The target is a Panacea domain-containing protein from Hyphomicrobiales.

Target sequence: MTIRLDTAARFLCEQSGWSISNLQLQKLLYLAQVEHAARCNGAELVGDKFQAWDYGPVIPKLYGRLKMFGAGRVEDVFRDALTLKQESDSHESLATVWSDFGDVAPGELIEVTHWDRGGWAQRYEPGIRSIPIRQTDIIEEARNRSEYADEWRSVIAA

Starting minibinder sequence: MSEEEREELEEALEIAEKMYERVDQEILEAVEKEGIDLEEVPRLLEIHRAIREVIKALRRELS

Co-folded model of the target and the binder:
């Protein structure tokens, strides 16, 4: 069962102390979708679809809502958000992603999500923004991240 | 390594880390421009990678 997009987005912003940008939030949400697929047998964390944009995966309707913040910090516009149950699979997926990637530099988040064994790389075509990244691509990415961990971790400074 | 050499490398590392953060901010701003210039963000990412390698090298020397 999926959670609301606003619930996932607010959780990550709260974990950051409201310090992350639209770009960072989009990448963290994508990585949370990958983590949840790994944890929960291919299940979706959110039902919203990611697209392969020039600078990584994006949920277009959320990106548009947050565009007003530009490159700055996202503020709390997540009025549909519910409280996550602390021991739920959705909470664990989001908490794990925050623990693993919350301090990763924005440029590194682009590169982590551009990984050539990931779903973005399978779908991206320059000049075409509307190409969806399918849940089956995300499931395959989850498997690849486990098997080829050294490859994608190399783009992180830490 | 002398204490003076270590202090110099630590100062160099601090400068490199600040440059890295500044390039990150430039990347964030470039992404939000929505321009057709498909080379701006890739170029900034190249600079970002180069600084990252300097940071890694300095950390190795200080370890």
């Amino acid at each position: 069962m999926t959670i609301r997009l606003d619930t996932a987005a607010r959780f990550l912003c709260e974990q950051s102390g409201w310090s992350i940008s639209n770009l960072q939030l989009q990448k963290l949400l994508y990585l949370a979708q990958v983590e949840h697929a790994a944890r929960c047998n291919g299940a979706e964390l959110v039902g919203d679809k990611f697209q392969a944009w020039d600078y990584g995966p994006v949920i277009p309707k959320l990106y548009g809502r947050l565009k007003m913040f530009g490159a700055g910090r996202v503020e709390d516009v997540f009025r549909d958000a519910l409280t996550l149950k602390q021991e739920s699979d959705s909470h664990e997926s989001l908490a794990t992603v925050w623990s693993d990637f919350g301090d990763v530099a924005p440029g590194e988040l682009i590169e982590v999500t551009h990984w050539d064994r990931g779903g973005w790389a399978q779908r991206y075509e320059p000049g075409i923004r509307s190409i969806p990244i399918r849940q089956t691509d995300i499931i395959e990415e989850a498997r690849n991240r486990s098997e080829y961990a050294d490859e994608w971790r190399s783009v992180i400074a830490a | 390594m002398s204490e003076e050499e270590r202090e110099e490398l630590e100062e160099a590392l601090e400068i490199a880390e600040k440059m890295y953060e500044r390039v990150d901010q430039e990347i964030l701003e470039a992404v939000e421009k929505e321009g057709i210039d498909l080379e701006e963000v890739p170029r900034l990412l190249e600079i970002h990678r180069a600084i990252r390698e300097v940071i890694k090298a300095l950390r190795r020397e200080l370890s």

All structures and binding changes here are computed predictions, not measurements.

The first candidate makes the binder substitutions A12E, E34I, V41A and R52A. Ala12 in helix 1 has no steady target contact, Glu34 in the loop pairs with target Lys67, and Val41 in helix 2 rests on target Tyr55. Arg52, also in helix 2, forms salt bridges with target Glu108 and Glu111. Set against the parent sequence, meaning the best design so far, the candidate's predicted binding is far inferior. It has no reliable pose. Losing the salt bridges may contribute, but the four effects cannot be separated.

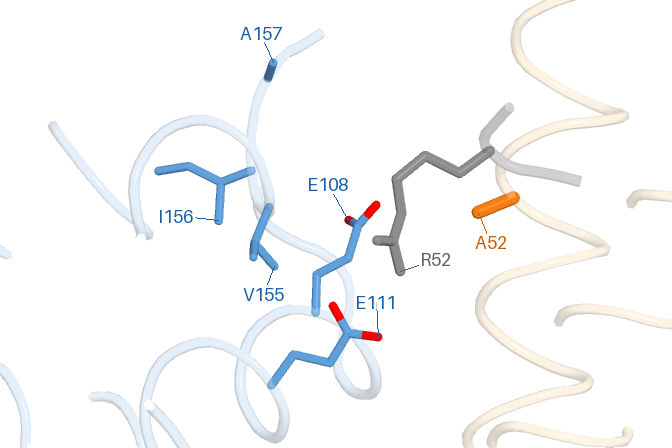
R52A near target Glu108 and Glu111, with the old side chain gray, the new one orange and target residues blue. These views use one predicted model apiece and draw its polar contacts as dashes; the text follows the consensus of the predictions, so the two can differ.

Y20F removes the hydroxyl from Tyr20 in binder helix 1, which touches and hydrogen-bonds to target Glu108. For predicted binding, the substitution is harmful. Phe20 lies against target Ala105 and Glu108 without that bond, and binder Asp24 loses its own bond to the backbone of target Gly107. These losses probably outweigh the new packing.

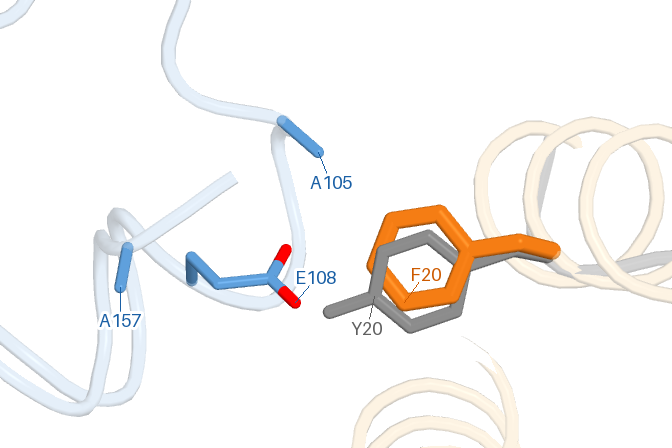
Y20F beside target Ala105 and Glu108.

The next candidate pairs D24N with R52A. Binder Asp24 sits against target Ala105 and Pro106 while bonding to Gly107, and Arg52 bridges the target's glutamates. The candidate's modelled binding greatly underperforms the parent sequence. Asn24 keeps only target Pro106, Ala52 has no steady partner, and binder Lys56 and Arg59 lose their bonds to the target backbone. Removing the arginine seems to loosen this end of helix 2.

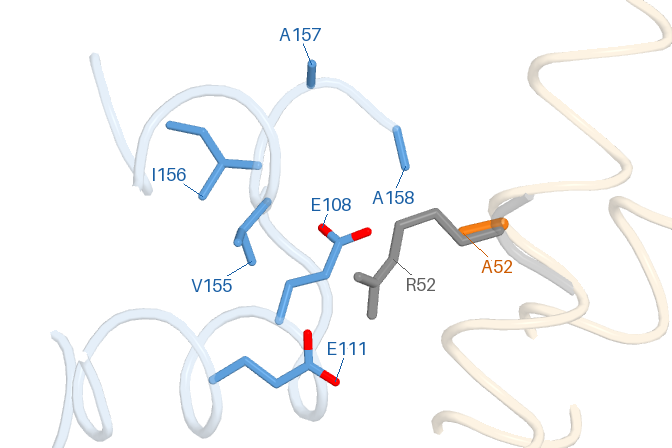
R52A with target Glu108, Glu111, Val155 and Ala157.

D24V, L28M, E32M and H48K come together. In binder helix 1, Asp24 bonds to target Gly107, Leu28 covers target Leu23 and Pro106, and Glu32 hydrogen-bonds to target Tyr63. In helix 2, His48 touches target Gly107. These substitutions sharply weaken predicted binding. The binder cannot be placed with confidence, perhaps because two hydrogen-bonding side chains become nonpolar.

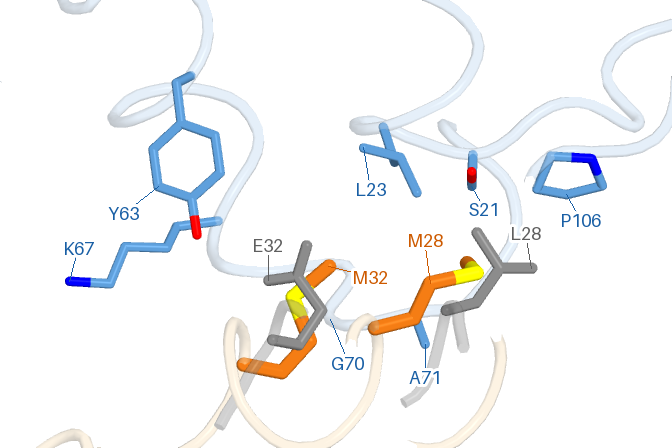
E32M and L28M near target Leu23, Tyr63 and Pro106.

D24N alone turns the acid beside target Ala105, Pro106 and Gly107 into an amide. Predicted engagement of the target intensifies, and this candidate becomes the parent sequence. Asn24 keeps the Pro106 contact and the Gly107 bond, while binder Leu28 gains target Ser21 and a few other contacts drop away. A neutral amide may be easier to bury near the acidic target Glu108. This also points to R52A as the problem in the earlier pair.

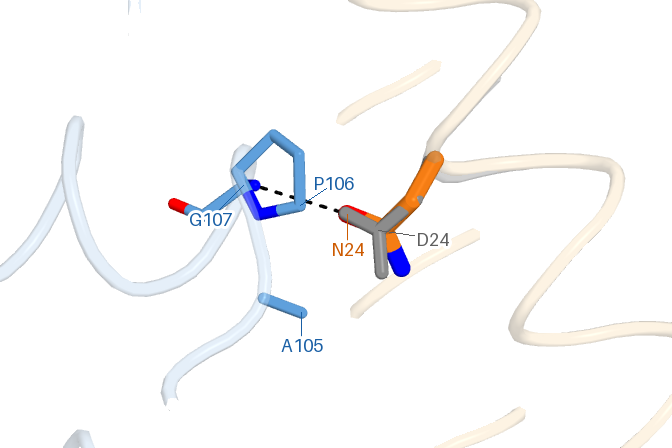
D24N beside target Ala105, Pro106 and Gly107.

Y20F is now combined with L38K. Binder Tyr20 touches target Ala105 and bonds to Glu108, while Leu38 in the binder's loop has no steady contact. Compared with the parent sequence, computed binding is superior, and both substitutions are kept. Phe20 rests on target Ala105 and Glu108, and Lys38 only grazes target Tyr55. Since Y20F alone hurts the starting design, the gain may come from Lys38, or from phenylalanine fitting better beside Asn24.

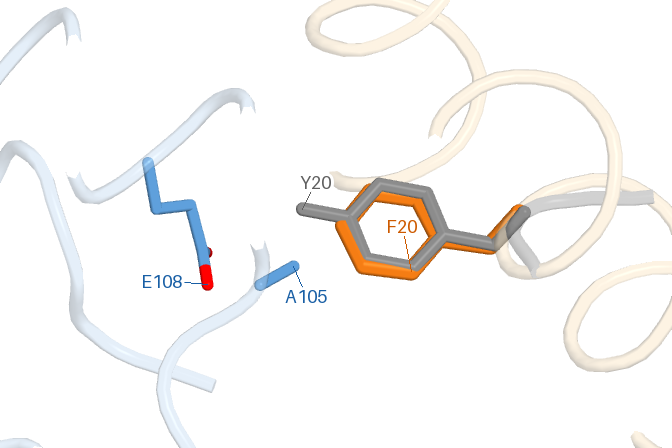
Y20F with target Ala105 and Glu108.

R52A by itself removes the side chain that pairs with target Glu108 and Glu111 and bonds to the backbone of target Val155. For modelled binding, it is very harmful. The binder adopts a different pose, with Ala52 just brushing target Gln122 and Arg123. The long, positive arginine appears to anchor helix 2 on the acidic patch.

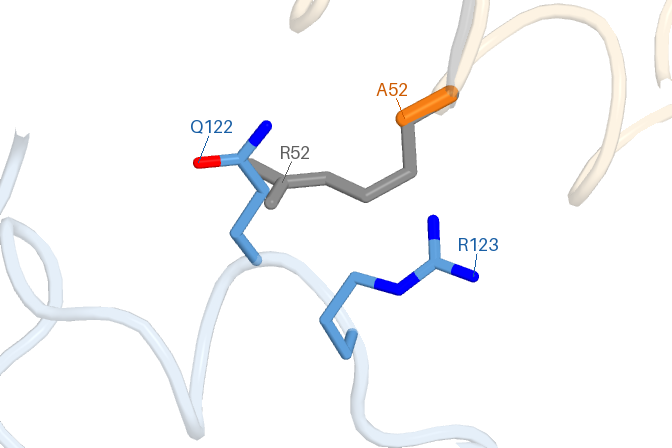
R52A near target Gln122 and Arg123, with the old binder laid onto the new pose.

Another candidate carries N24S, E34S, V41L and L45K. Binder Asn24 bonds to target Gly107, Glu34 now pairs with target Arg129, Val41 meets target Tyr55, and Leu45 lies over target Gly107. Its predicted binding falls far short of the parent sequence, and no dependable pose emerges. Serine may be too short for the backbone bond, and lysine may be costly to bury, but neither is tested alone.

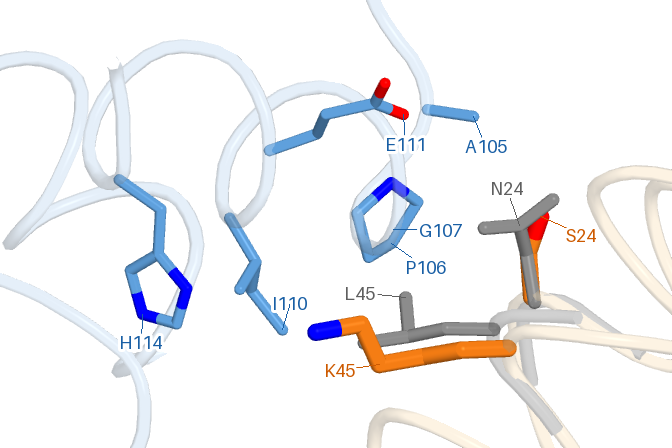
N24S and L45K near target Pro106, Gly107 and Ile110.

Q25V and L28W both alter binder helix 1, where Gln25 skims target Ala71 and Leu28 nestles among target Ser21, Leu23 and Pro106. The pair greatly weakens computed binding. The placement is too uncertain to assign new contacts, though tryptophan is plausibly too bulky for the space leucine fills.

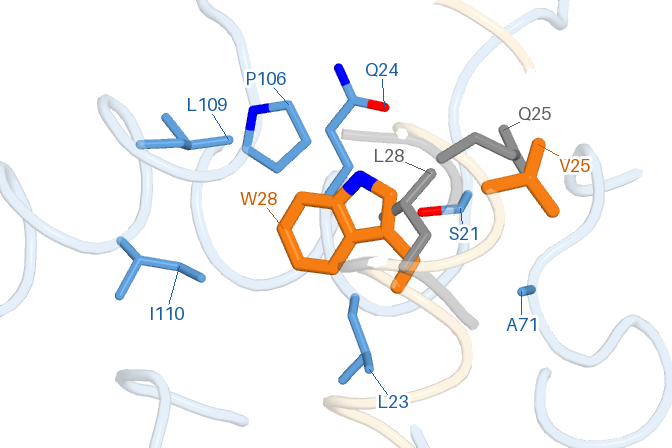
L28W and Q25V near target Ser21, Leu23, Ala71 and Pro106.

I36R puts a charge at a binder loop position with no steady target contact. Predicted engagement persists essentially unchanged, and the parent sequence stays. Arg36 finds no partner either, which probably explains the tolerance. The salt bridge from binder Glu34 to target Arg129 disappears at no evident cost.

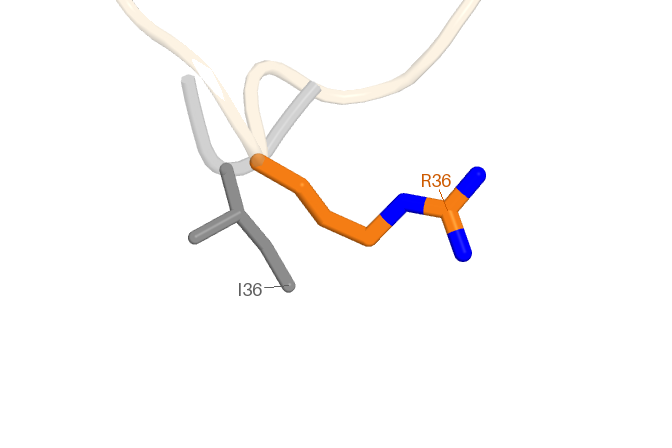
I36R, with no target residue close enough to be drawn.

F20Y and E34A replace binder Phe20, which lies on target Ala105 and Glu108, and binder Glu34, the partner of target Arg129. Against the parent sequence, modelled binding is far inferior. Tyr20 regains its hydrogen bond to target Glu108, and Ala34 has no lasting contact. The Arg129 bridge looks dispensable in the previous candidate, so the contacts do not readily explain so large a drop.

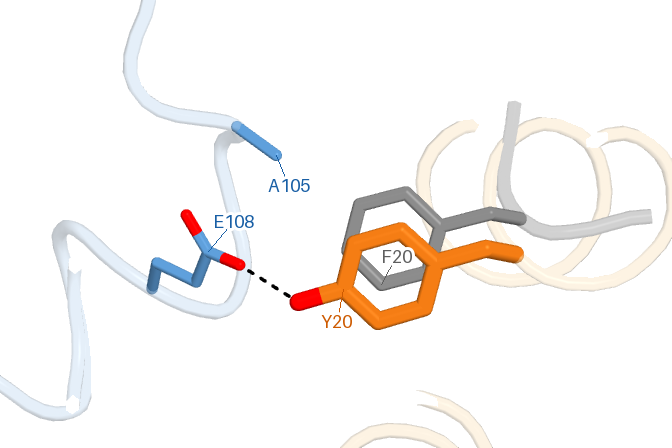
F20Y beside target Ala105 and Glu108.

L28M comes with K56A. Binder Leu28 contacts target Ser21, Leu23 and Pro106, whereas Lys56 in helix 2 scarcely reaches target Ala157. For predicted binding, the combination is very damaging. Met28 retains only target Pro106, and Ala56 grazes target Ala158. Branched leucine probably fits its site better than flexible methionine, although K56A may share the blame.

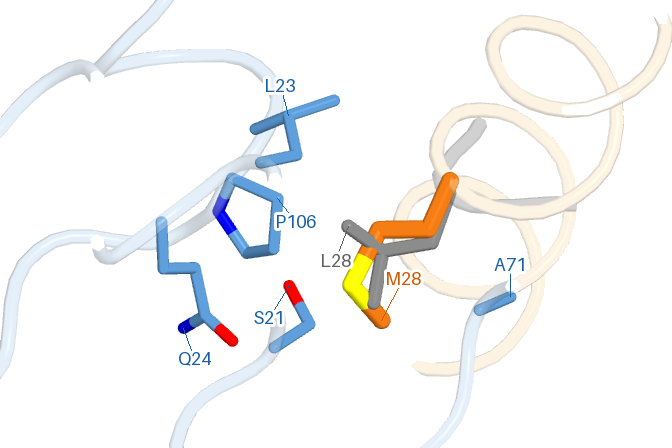
L28M among target Ser21, Leu23 and Pro106.

E29K and V31A change the end of binder helix 1, where Glu29 touches target Ala71 and Val31 sits against target Leu23 and Tyr55. The candidate's computed binding underperforms the parent sequence. Lys29 hardly reaches Ala71, Ala31 loses Leu23, and binder Glu32 loses its bond to target Tyr63. The smaller side chain, the reversed charge or both may unseat this stretch.

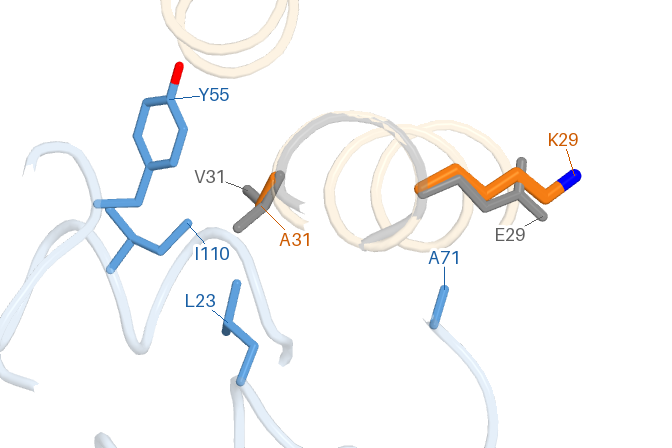
V31A and E29K near target Leu23, Tyr55 and Ala71.

The next substitutions are V31H, E32K, E34K and L45F. Binder Val31 touches target Leu23 and Tyr55, Glu32 bonds to target Tyr63, Glu34 pairs with target Arg129, and Leu45 covers target Gly107. Together they severely weaken predicted binding, leaving no trustworthy pose. A polar ring at a hydrophobic contact, two charge reversals and added bulk could each contribute.

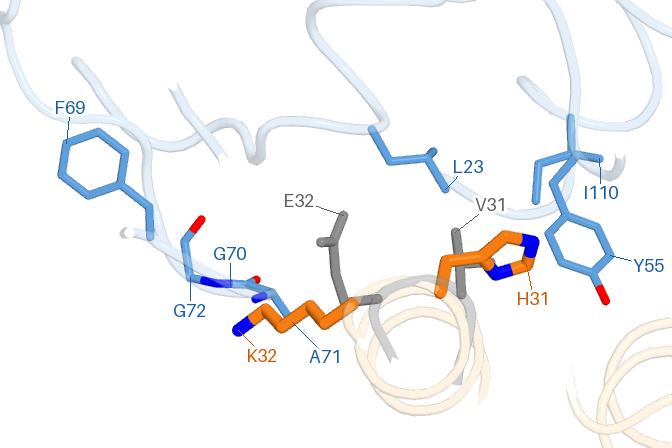
V31H and E32K near target Leu23, Tyr55 and Ala71, with the candidate laid onto the earlier design's pose.

E34N, I36R, L45M and H48N span the binder's loop and helix 2. Glu34 pairs with target Arg129, Ile36 has no steady contact, Leu45 touches target Gly107, and His48 touches target Gly107 and Glu108. Modelled engagement intensifies, and all four enter the parent sequence. Met45 extends to target Ile110 as well as Gly107, Asn48 hydrogen-bonds to target Glu108, and binder Glu32 adds packing against target Tyr63. Neither new loop residue holds the target, binder Arg49 loses its salt bridge to target Glu111, and Arg52 loses its bond to target Val155. The new helix 2 contacts plausibly outweigh these losses, though neither substitution there is isolated.

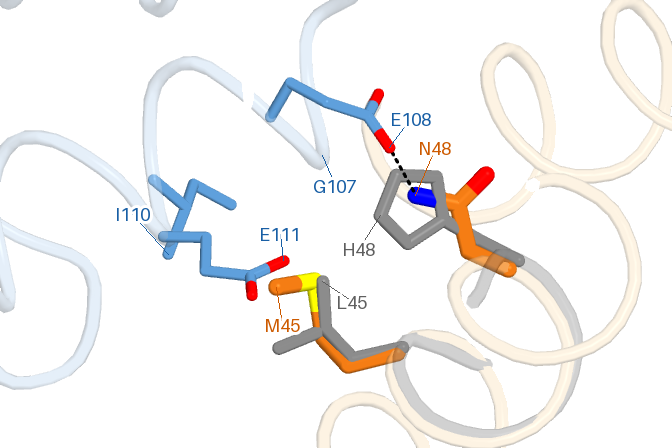
L45M and H48N beside target Gly107, Glu108 and Ile110.

V31E places an acid where binder Val31 meets target Leu23 and Tyr55. Set beside the parent sequence, its predicted binding is far inferior. Glu31 keeps both contacts and hydrogen-bonds to target Tyr63, but binder Glu32 loses its hold on target Tyr63 and Ala71. The adjacent acids probably compete, and burying a charge against nonpolar side chains is likely costly.

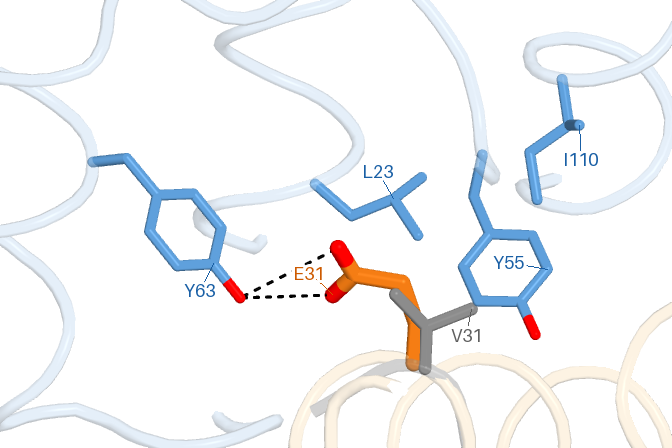
V31E among target Leu23, Tyr55 and Tyr63.

N24H, L28R, N34E and K56I are made together. Binder Asn24 and Lys56 bond to the target backbone at Gly107 and Ser154 respectively, Leu28 contacts target Ser21, Leu23 and Pro106, and Asn34 has no steady partner. For computed binding, the set is very harmful. No pose is convincing enough to show why, but a larger ring at 24 and a charge at 28 could both disrupt the fit of helix 1.

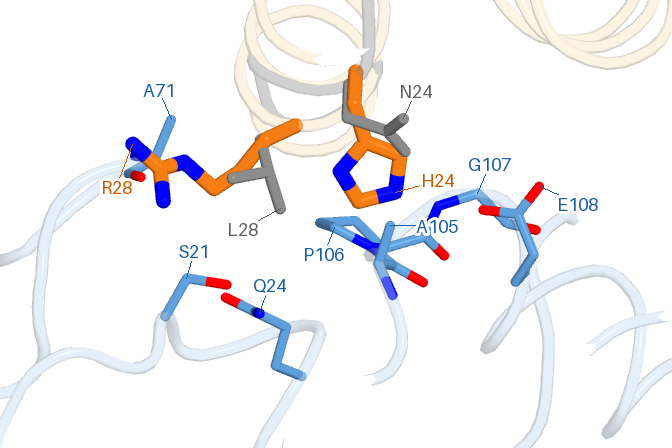
L28R and N24H near target Ser21, Pro106 and Gly107, with the candidate laid onto the earlier design's pose.

The best design overall carries Y20F, D24N, E34N, I36R, L38K, L45M and H48N. It is predicted to bind far better than the starting design, through a confidently modelled interface.

Final sequence: MSEEEREELEEALEIAEKMFERVNQEILEAVEKNGRDKEEVPRLMEINRAIREVIKALRRELS

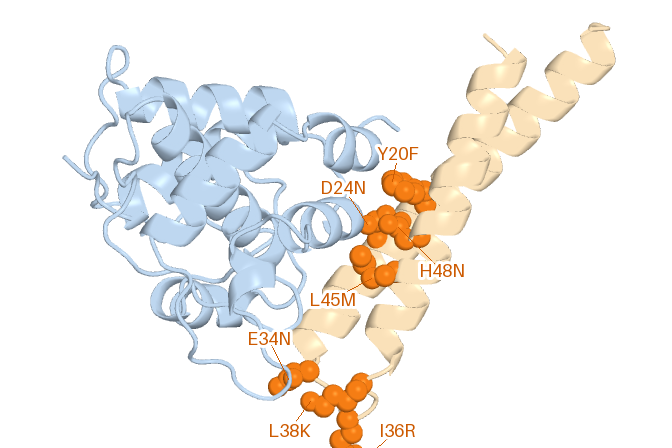
The final complex, with the target pale blue, the binder pale orange and side chains that differ from the start as orange spheres.

The predictions favor a binder whose two helices meet the target's stretch from Ala105 to Glu111. The clearest preferences are arginine at binder position 52, pairing with target Glu108 and Glu111, and neutral asparagine at 24, bonding to the target backbone at Gly107. Compact hydrophobic side chains, binder Leu28, Val31 and Val41, suit the surface formed by target Leu23, Tyr55 and Pro106, with binder Glu32 bonding to target Tyr63 alongside. Nonpolar Phe20 and Met45 and hydrogen-bonding Asn48 in the binder are favored too, but only as parts of combinations. The loop needs no salt bridge at 34 and tolerates a charge at 36.

The predictions argue against truncating binder Arg52 or placing an acid at 31 and, less certainly, against shrinking Val31 or replacing Leu28. A new hydrogen bond appears to be a poor trade when it buries a charge and displaces a neighbor's contacts.